Nanobody replacements against a Fusobacteriia restriction endonuclease

The target, a restriction endonuclease from Fusobacteriia or possibly one domain of it: MDYRDLNIGDKIGNKDIAELFLCSNQGGVRKSKKTNTIVLIAKFDNCSYKHRKEGDTLYFTGMGKKGNQEMKRQNKSILNAADEGFALHLFEVYEEGTYEYAGEVELADIPLVEEQADDTGAMRDVFMFPLKKRNK

The starting nanobody, numbered sequentially rather than by an antibody scheme: QVKLEESGGGLVQAGRSLRLSCAASEHTEGYDYMGWFRQAPGKERESVAVINYDGSRTSYADSVKGRFTISRDNAKKTLYLQMNSLKPEDTAVYYCAAFNYDNLSSSSWGQGTQVTVSS

The predicted pose of the binder on its target:
Amino acid sequence: MDYRDLNIGDKIGNKDIAELFLCSNQGGVRKSKKTNTIVLIAKFDNCSYKHRKEGDTLYFTGMGKKGNQEMKRQNKSILNAADEGFALHLFEVYEEGTYEYAGEVELADIPLVEEQADDTGAMRDVFMFPLKKRNK
Amino acid sequence: QVKLEESGGGLVQAGRSLRLSCAASEHTEGYDYMGWFRQAPGKERESVAVINYDGSRTSYADSVKGRFTISRDNAKKTLYLQMNSLKPEDTAVYYCAAFNYDNLSSSSWGQGTQVTVSS
């Protein structure tokens, strides 16, 4: 099965994502040079990163659990995805273990910055990446 | 570190407009981005709008899209926020900031200007 056979709304497991996209099975941002994809995992049941849906835009919180986030590694991969030829694929998690395919997305605008509490309650700045569905 | 000073806040009726200005003490070309942020009582600070160094790219929070416009005049070292069709929900202290994504901890912030929108 090829990841291109996924339909929006399909519910799959974490292992299935790793097999389909040839990527890591951990983390919220999973880059694969083999498939030229970056899988984005938005967990809405998780307190560490507060992703937000507003209108047709998902504001995806960047990676970095403590202190002000940095535009490095996973965060920079999101920022540079279009320029480096990587397609972004979004999964949403509302219940542990169930990954709902939300389709291919693109970074619509430059990132916003907002304050969020870390897991100790300390406020820090995070990146908010505005993602919109790619129309086919 | 650049010093930033906001102006243009005040009390305004819903549906009306305000224009905020942010004067920089020196040129901000060393910062990749500038932005307007706001904090309402009892709420976390949030981005309202962000603009890159030459003004070619912008981002807006969904709550202000179509109503607010960020712009900059680098010759005047000034950042603007045009706020149209104001709502009571826009009531907040508005902050100007200059920052680089690769080091948010080195950001420069203004002291803020109060915007109060009455119904």
């Amino acid at each position: 099965m090829d990841y291109r056979d996924l339909n929006i709304g399909d519910k799959i497991g974490n292992k299935d994502i790793a097999e389909l996209f040839l990527c890591s099975n951990q983390g919220g941002v999973r880059k694969s040079k083999k498939t030229n994809t970056i899988v984005l995992i938005a967990k809405f049941d998780n307190c560490s990163y507060k992703h937000r849906k507003e209108g047709d835009t998902l504001y995806f919180t960047g990676m970095g659990k403590k202190g002000n986030q940095e535009m490095k590694r996973q965060n920079k991969s999101i920022l540079n995805a279009a320029d480096e030829g990587f397609a972004l694929h979004l999964f949403e998690v509302y219940e542990e273990g169930t990954y709902e395919y939300a389709g291919e997305v693109e970074l619509a605008d430059i990132p916003l910055v907002e304050e969020q509490a870390d897991d100790t309650g300390a406020m820090r700045d995070v990146f908010m990446f505005p993602l919109k569905k790619r129309n086919k | 570190q650049v010093k930033l000073e906001e102006s243009g806040g005040g009390l305004v009726q819903a549906g009306r407009s305000l224009r905020l200005s942010c004067a920089a003490s020196e040129h901000t070309e060393g910062y990749d981005y500038m932005g307007w942020f706001r904090q309402a009582p009892g709420k976390e600070r949030e981005s309202v709008a962000v603009i890159n160094y030459d003004g070619s790219r912008t981002s807006y929070a969904d709550s202000v899209k179509g109503r607010f416009t960020i712009s900059r005049d680098n010759a005047k070292k000034t950042l603007y926020l045009q706020m149209n069709s104001l709502k009571p929900e826009d009531t907040a202290v508005y902050y100007c900031a200059a920052f680089n994504y690769d080091n948010l901890s080195s950001s420069s912030w203004g002291q803020g200007t109060q915007v109060t929108v009455s119904s």

The site centers on target residues Asp109 to Glu115, where a loop runs into a strand. Hydrophobic Ile110, Pro111, Leu112 and Val113 lie along this stretch, with Met71 and Phe127 nearby and acidic Glu115 and Asp125 toward one end. The nanobody meets it with both its CDR loops and its framework. All structures and binding outcomes here come from computation, not measurement.

The first mutant, T58Y in CDR2, is predicted to stabilize the complex and becomes the current lead. Like the threonine before it, Tyr58 only grazes target Asp109 and Ile110, while binder Asp62 loses a hydrogen bond to target Tyr59. The contacts do not explain the gain.

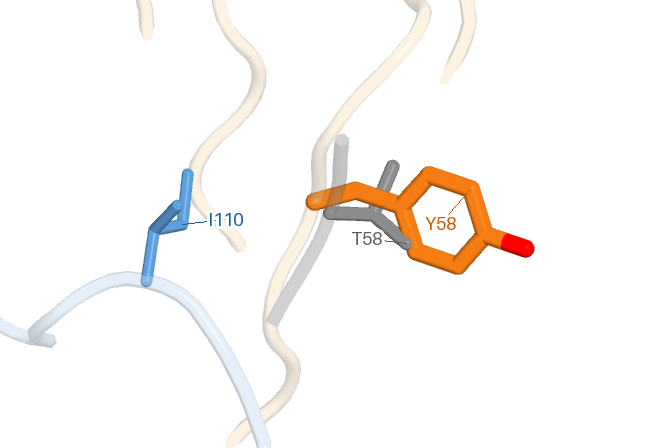
T58Y beside target Ile110, with the old side chain in gray, the new one in orange and target residues in blue. In every panel, a dashed line is a polar contact in that particular model; a bond that most other predictions lack is treated as absent in the text.

With Y101L in CDR3, predicted binding is weaker. Binder Tyr101 lies against target Met71, Pro111 and Phe127 and hydrogen-bonds to the Pro111 backbone. Leucine keeps Met71 and Phe127 but loses Pro111, probably because it is shorter and has no hydroxyl. Elsewhere, binder Arg45 loses its salt bridge to target Glu115, and binder Ser47 its backbone pairing with target Val113. Tyr101 stays.

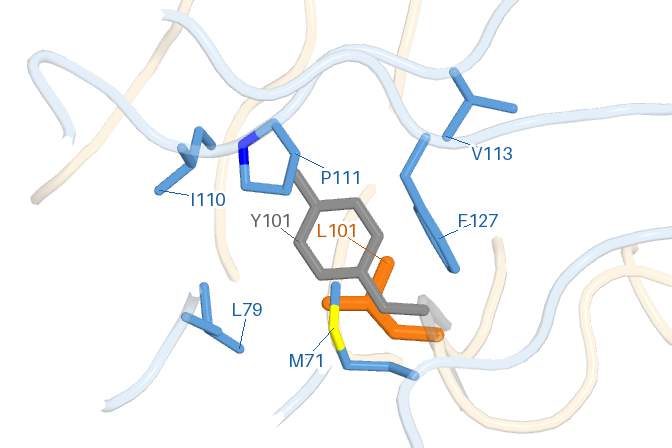
Y101L with target Met71, Pro111, Val113 and Phe127.

Y101E is predicted to destabilize the complex severely. The mutant has no reliable modelled placement, so its contacts cannot be read. A likely cause is that a carboxylate, costly to strip of water, replaces a ring resting among nonpolar target side chains.

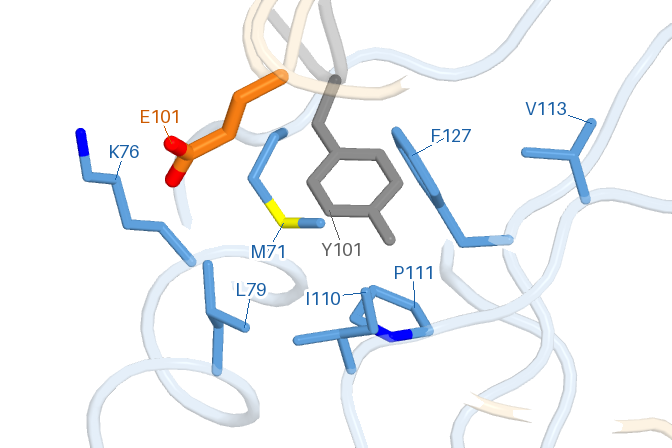
Y101E among target Met71, Pro111, Val113 and Phe127.

V50I in CDR2 gives stronger predicted binding and is carried forward. Ile50 touches the same target residues as valine, Ile110 and Leu112, and its extra carbon plausibly fills that hydrophobic space more fully. Binder Ser47 shifts its packing from target Leu112 to Val113, which binder Leu104 no longer touches.

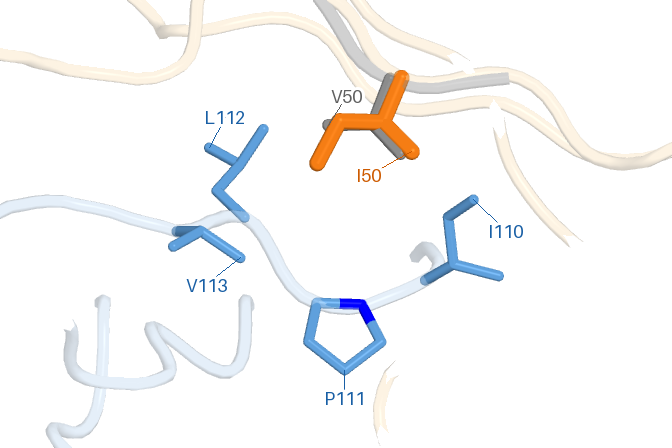
V50I facing target Ile110, Pro111, Leu112 and Val113.

For L104P in CDR3, predicted binding is much weaker. Binder Leu104 rests against target Phe127 in the current lead, whereas the mutant cannot be placed with confidence. Proline shortens the side chain and constrains the backbone, and either could unseat the loop.

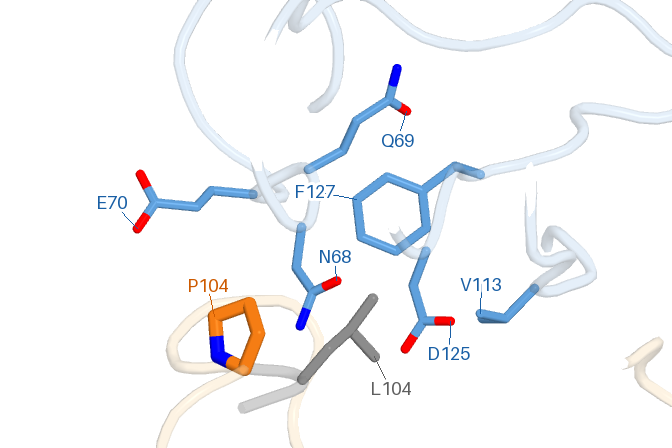
L104P near target Asn68, Val113, Asp125 and Phe127.

R57K in CDR2 leaves predicted binding essentially unchanged. Lysine lies against target Ile110 as arginine does, suggesting that either long, flexible side chain can supply this contact. The current lead keeps Arg57.

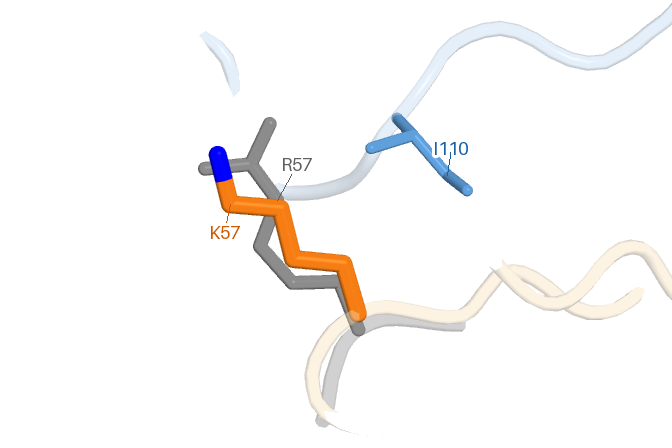
R57K next to target Ile110.

S59R, also in CDR2, is predicted to destabilize the complex greatly. Binder Ser59 hydrogen-bonds to the backbone of target Ile110 and nestles against Ile110 and Leu112. No dependable arrangement emerges with arginine, which is probably too large for a position so close to the target's main chain.

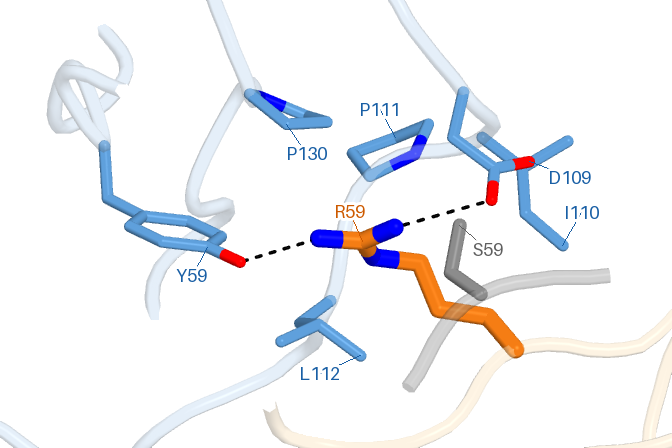
S59R with target Asp109, Ile110, Pro111 and Leu112.

Predicted binding weakens with D102I in CDR3. Binder Asp102 only brushes target Met71, and isoleucine adds just a glancing contact with Glu70. Binder Lys65 gains a salt bridge to target Asp109, but binder Arg57 and Ser59 lose their packing against target Ile110 and Leu112, respectively. The hydrophobic side chain seems to find little to bury itself against, and Asp102 is retained.

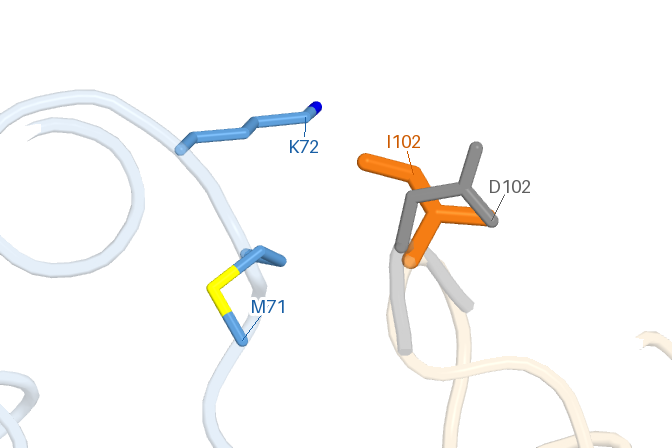
D102I near target Met71 and Lys72.

The double mutant R57W+Y101I has far weaker predicted binding and yields no trustworthy model of the complex. It puts a bulky ring at the binder's contact with target Ile110 and removes the tyrosine that bonds to the target Pro111 backbone. The second change echoes the other losses at binder position 101, but the two effects cannot be separated.

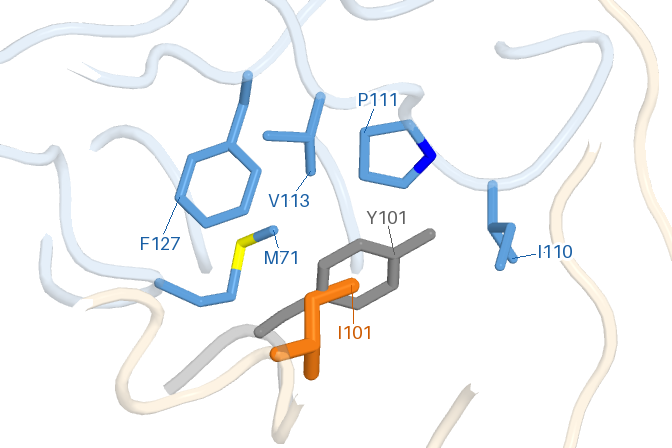
The Y101I replacement with target Met71, Pro111, Val113 and Phe127.

R57Y+L104H is predicted to destabilize the complex sharply, with no convincing placement on the target. Tyrosine replaces the flexible chain beside target Ile110, and a more polar histidine replaces the leucine against target Phe127. Either or both could be responsible.

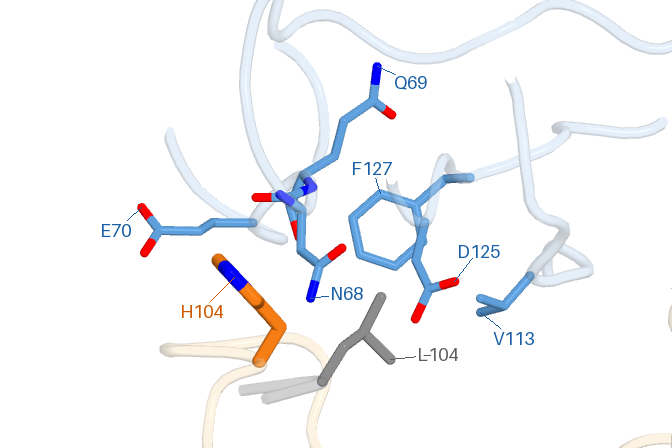
The L104H replacement near target Asn68, Val113, Asp125 and Phe127.

Y58M+Y101M lowers predicted binding. Binder Met58 remains as peripheral as the tyrosine was. Binder Met101 keeps the packing against target Met71, Pro111 and Phe127 and makes a backbone hydrogen bond with Met71, but has no hydroxyl to offer the Pro111 backbone. Binder Ser59 also loses touch with target Leu112. The missing bond may matter, although neither replacement is tested alone.

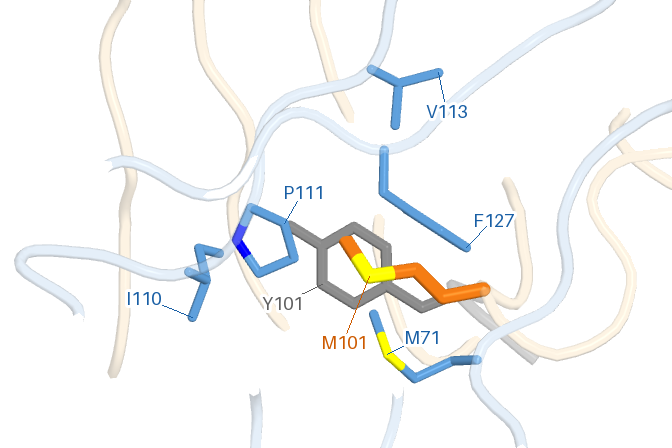
The Y101M replacement among target Met71, Pro111, Val113 and Phe127.

Y58N is predicted to destabilize the complex. Asparagine skims target Asp109 and Ile110 just as tyrosine does, so the contacts give no reason. Tyr58 now outperforms both threonine and asparagine, perhaps because its ring supports the shape of CDR2, and it is kept.

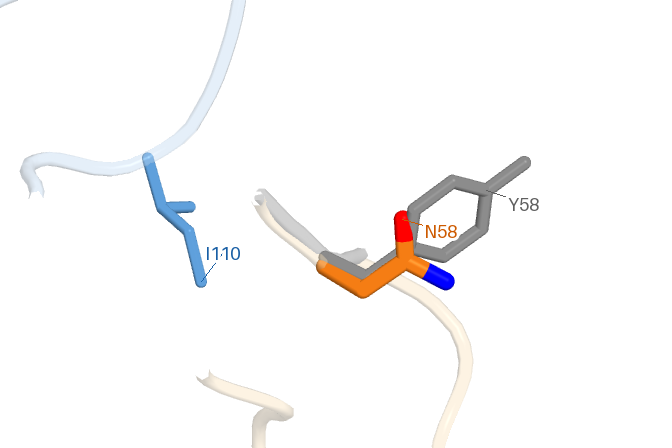
Y58N beside target Ile110.

With D102Y, predicted binding is weaker. The ring makes only marginal contact with target Glu70 and Met71. Binder Leu104 regains target Val113, and binder Lys65 pairs with target Asp109 while also approaching the like-charged target Lys132. Since isoleucine fares poorly here too, the small, polar aspartate may better suit this edge of the interface.

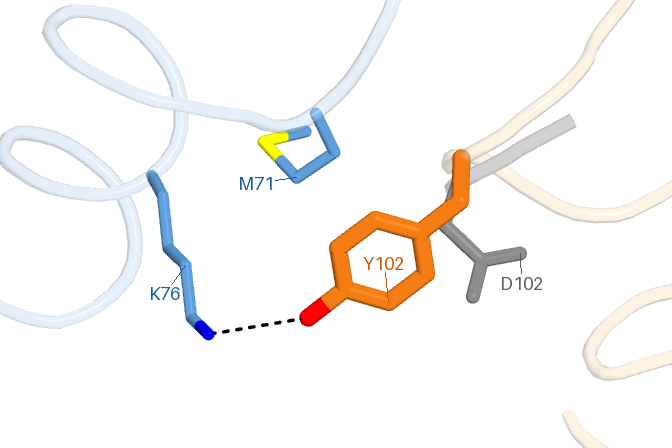
D102Y near target Met71 and Lys76.

I51E+R57K in CDR2 is predicted to stabilize the complex, and the pair enters the current lead. Binder Lys57 preserves the contact with target Ile110. Binder Ile51 has no steady target contact, and Glu51 only just reaches Ile110. Because R57K alone is neutral in the same background, the gain appears to come from Glu51, by itself or together with the lysine. The interface contacts do not show how.

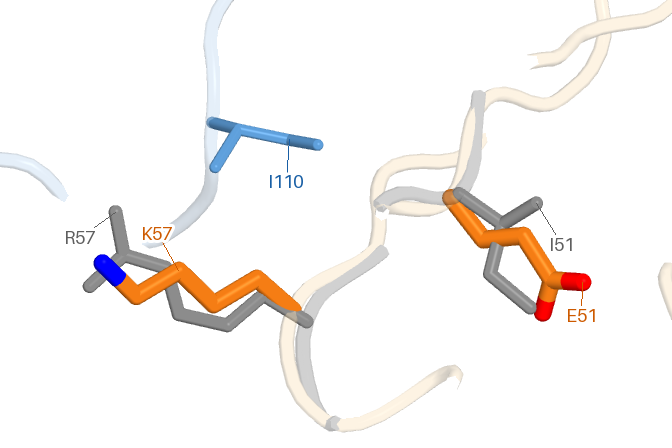
I51E+R57K with target Ile110.

S105D in CDR3 makes predicted binding far weaker. Binder Ser105 hydrogen-bonds to target Asn68, while the mutant's position on the target is uncertain. Aspartate cannot donate a hydrogen bond as the hydroxyl can, and it brings negative charge toward an already acidic site. Either could account for the loss.

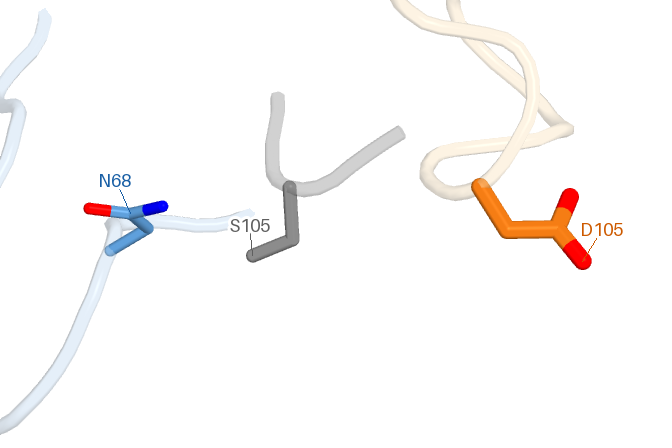
S105D near target Asn68, with the mutant laid onto the earlier design's pose.

L104P, now made in the lead carrying Glu51 and Lys57, is again predicted to destabilize the complex heavily. Binder Leu104 still lies against target Phe127, and the proline mutant again has no reliable placement. The changes in CDR2 evidently do not compensate.

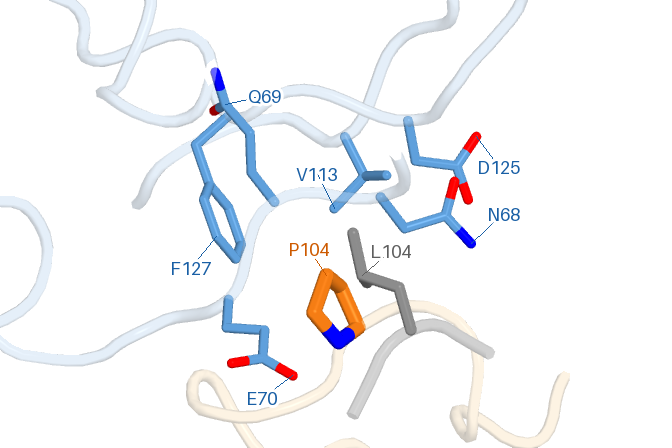
L104P with target Asn68, Val113, Asp125 and Phe127.

The best design overall is V50I+I51E+R57K+T58Y, with all its replacements in CDR2. Its modelled interface is confident, and its predicted binding is far stronger than that of the start.

Its sequence: QVKLEESGGGLVQAGRSLRLSCAASEHTEGYDYMGWFRQAPGKERESVAIENYDGSKYSYADSVKGRFTISRDNAKKTLYLQMNSLKPEDTAVYYCAAFNYDNLSSSSWGQGTQVTVSS

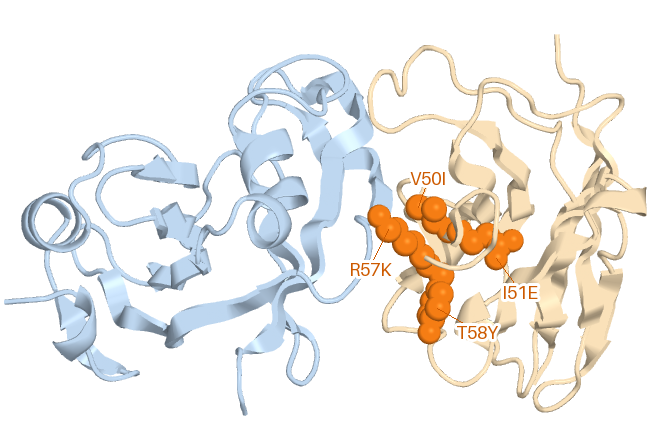
The final complex, with the target in pale blue, the binder in pale orange and the side chains that differ from the start as orange spheres.

Against this target, the predictions favor a binder that covers the hydrophobic stretch from Ile110 to Val113 while hydrogen-bonding to its backbone. In CDR2, that means isoleucine at 50 against target Ile110 and Leu112, a small serine at 59, and lysine or arginine at 57. Tyr58 and Glu51, the latter tested only with Lys57, are favored despite hardly touching the target. In CDR3, the preferred residues are Tyr101, with its ring against target Met71, Pro111 and Phe127 and its hydroxyl at the Pro111 backbone, Leu104 against target Phe127, and Ser105 bonded to target Asn68.

The framework contributes in the models too, though no mutant tests it. Binder Phe37 and Ser47 engage target Val113, and binder Arg45 pairs with the target Glu115 backbone and forms salt bridges to Glu115 and Asp125. The predictions argue against acidic residues at binder positions 101 and 105, an aliphatic substitute for Tyr101, proline at 104, arginine at 59, asparagine at 58, and bulky hydrophobic residues at 102. Aromatic residues at 57 appear only in poorly ranked double mutants, so their own effect remains open.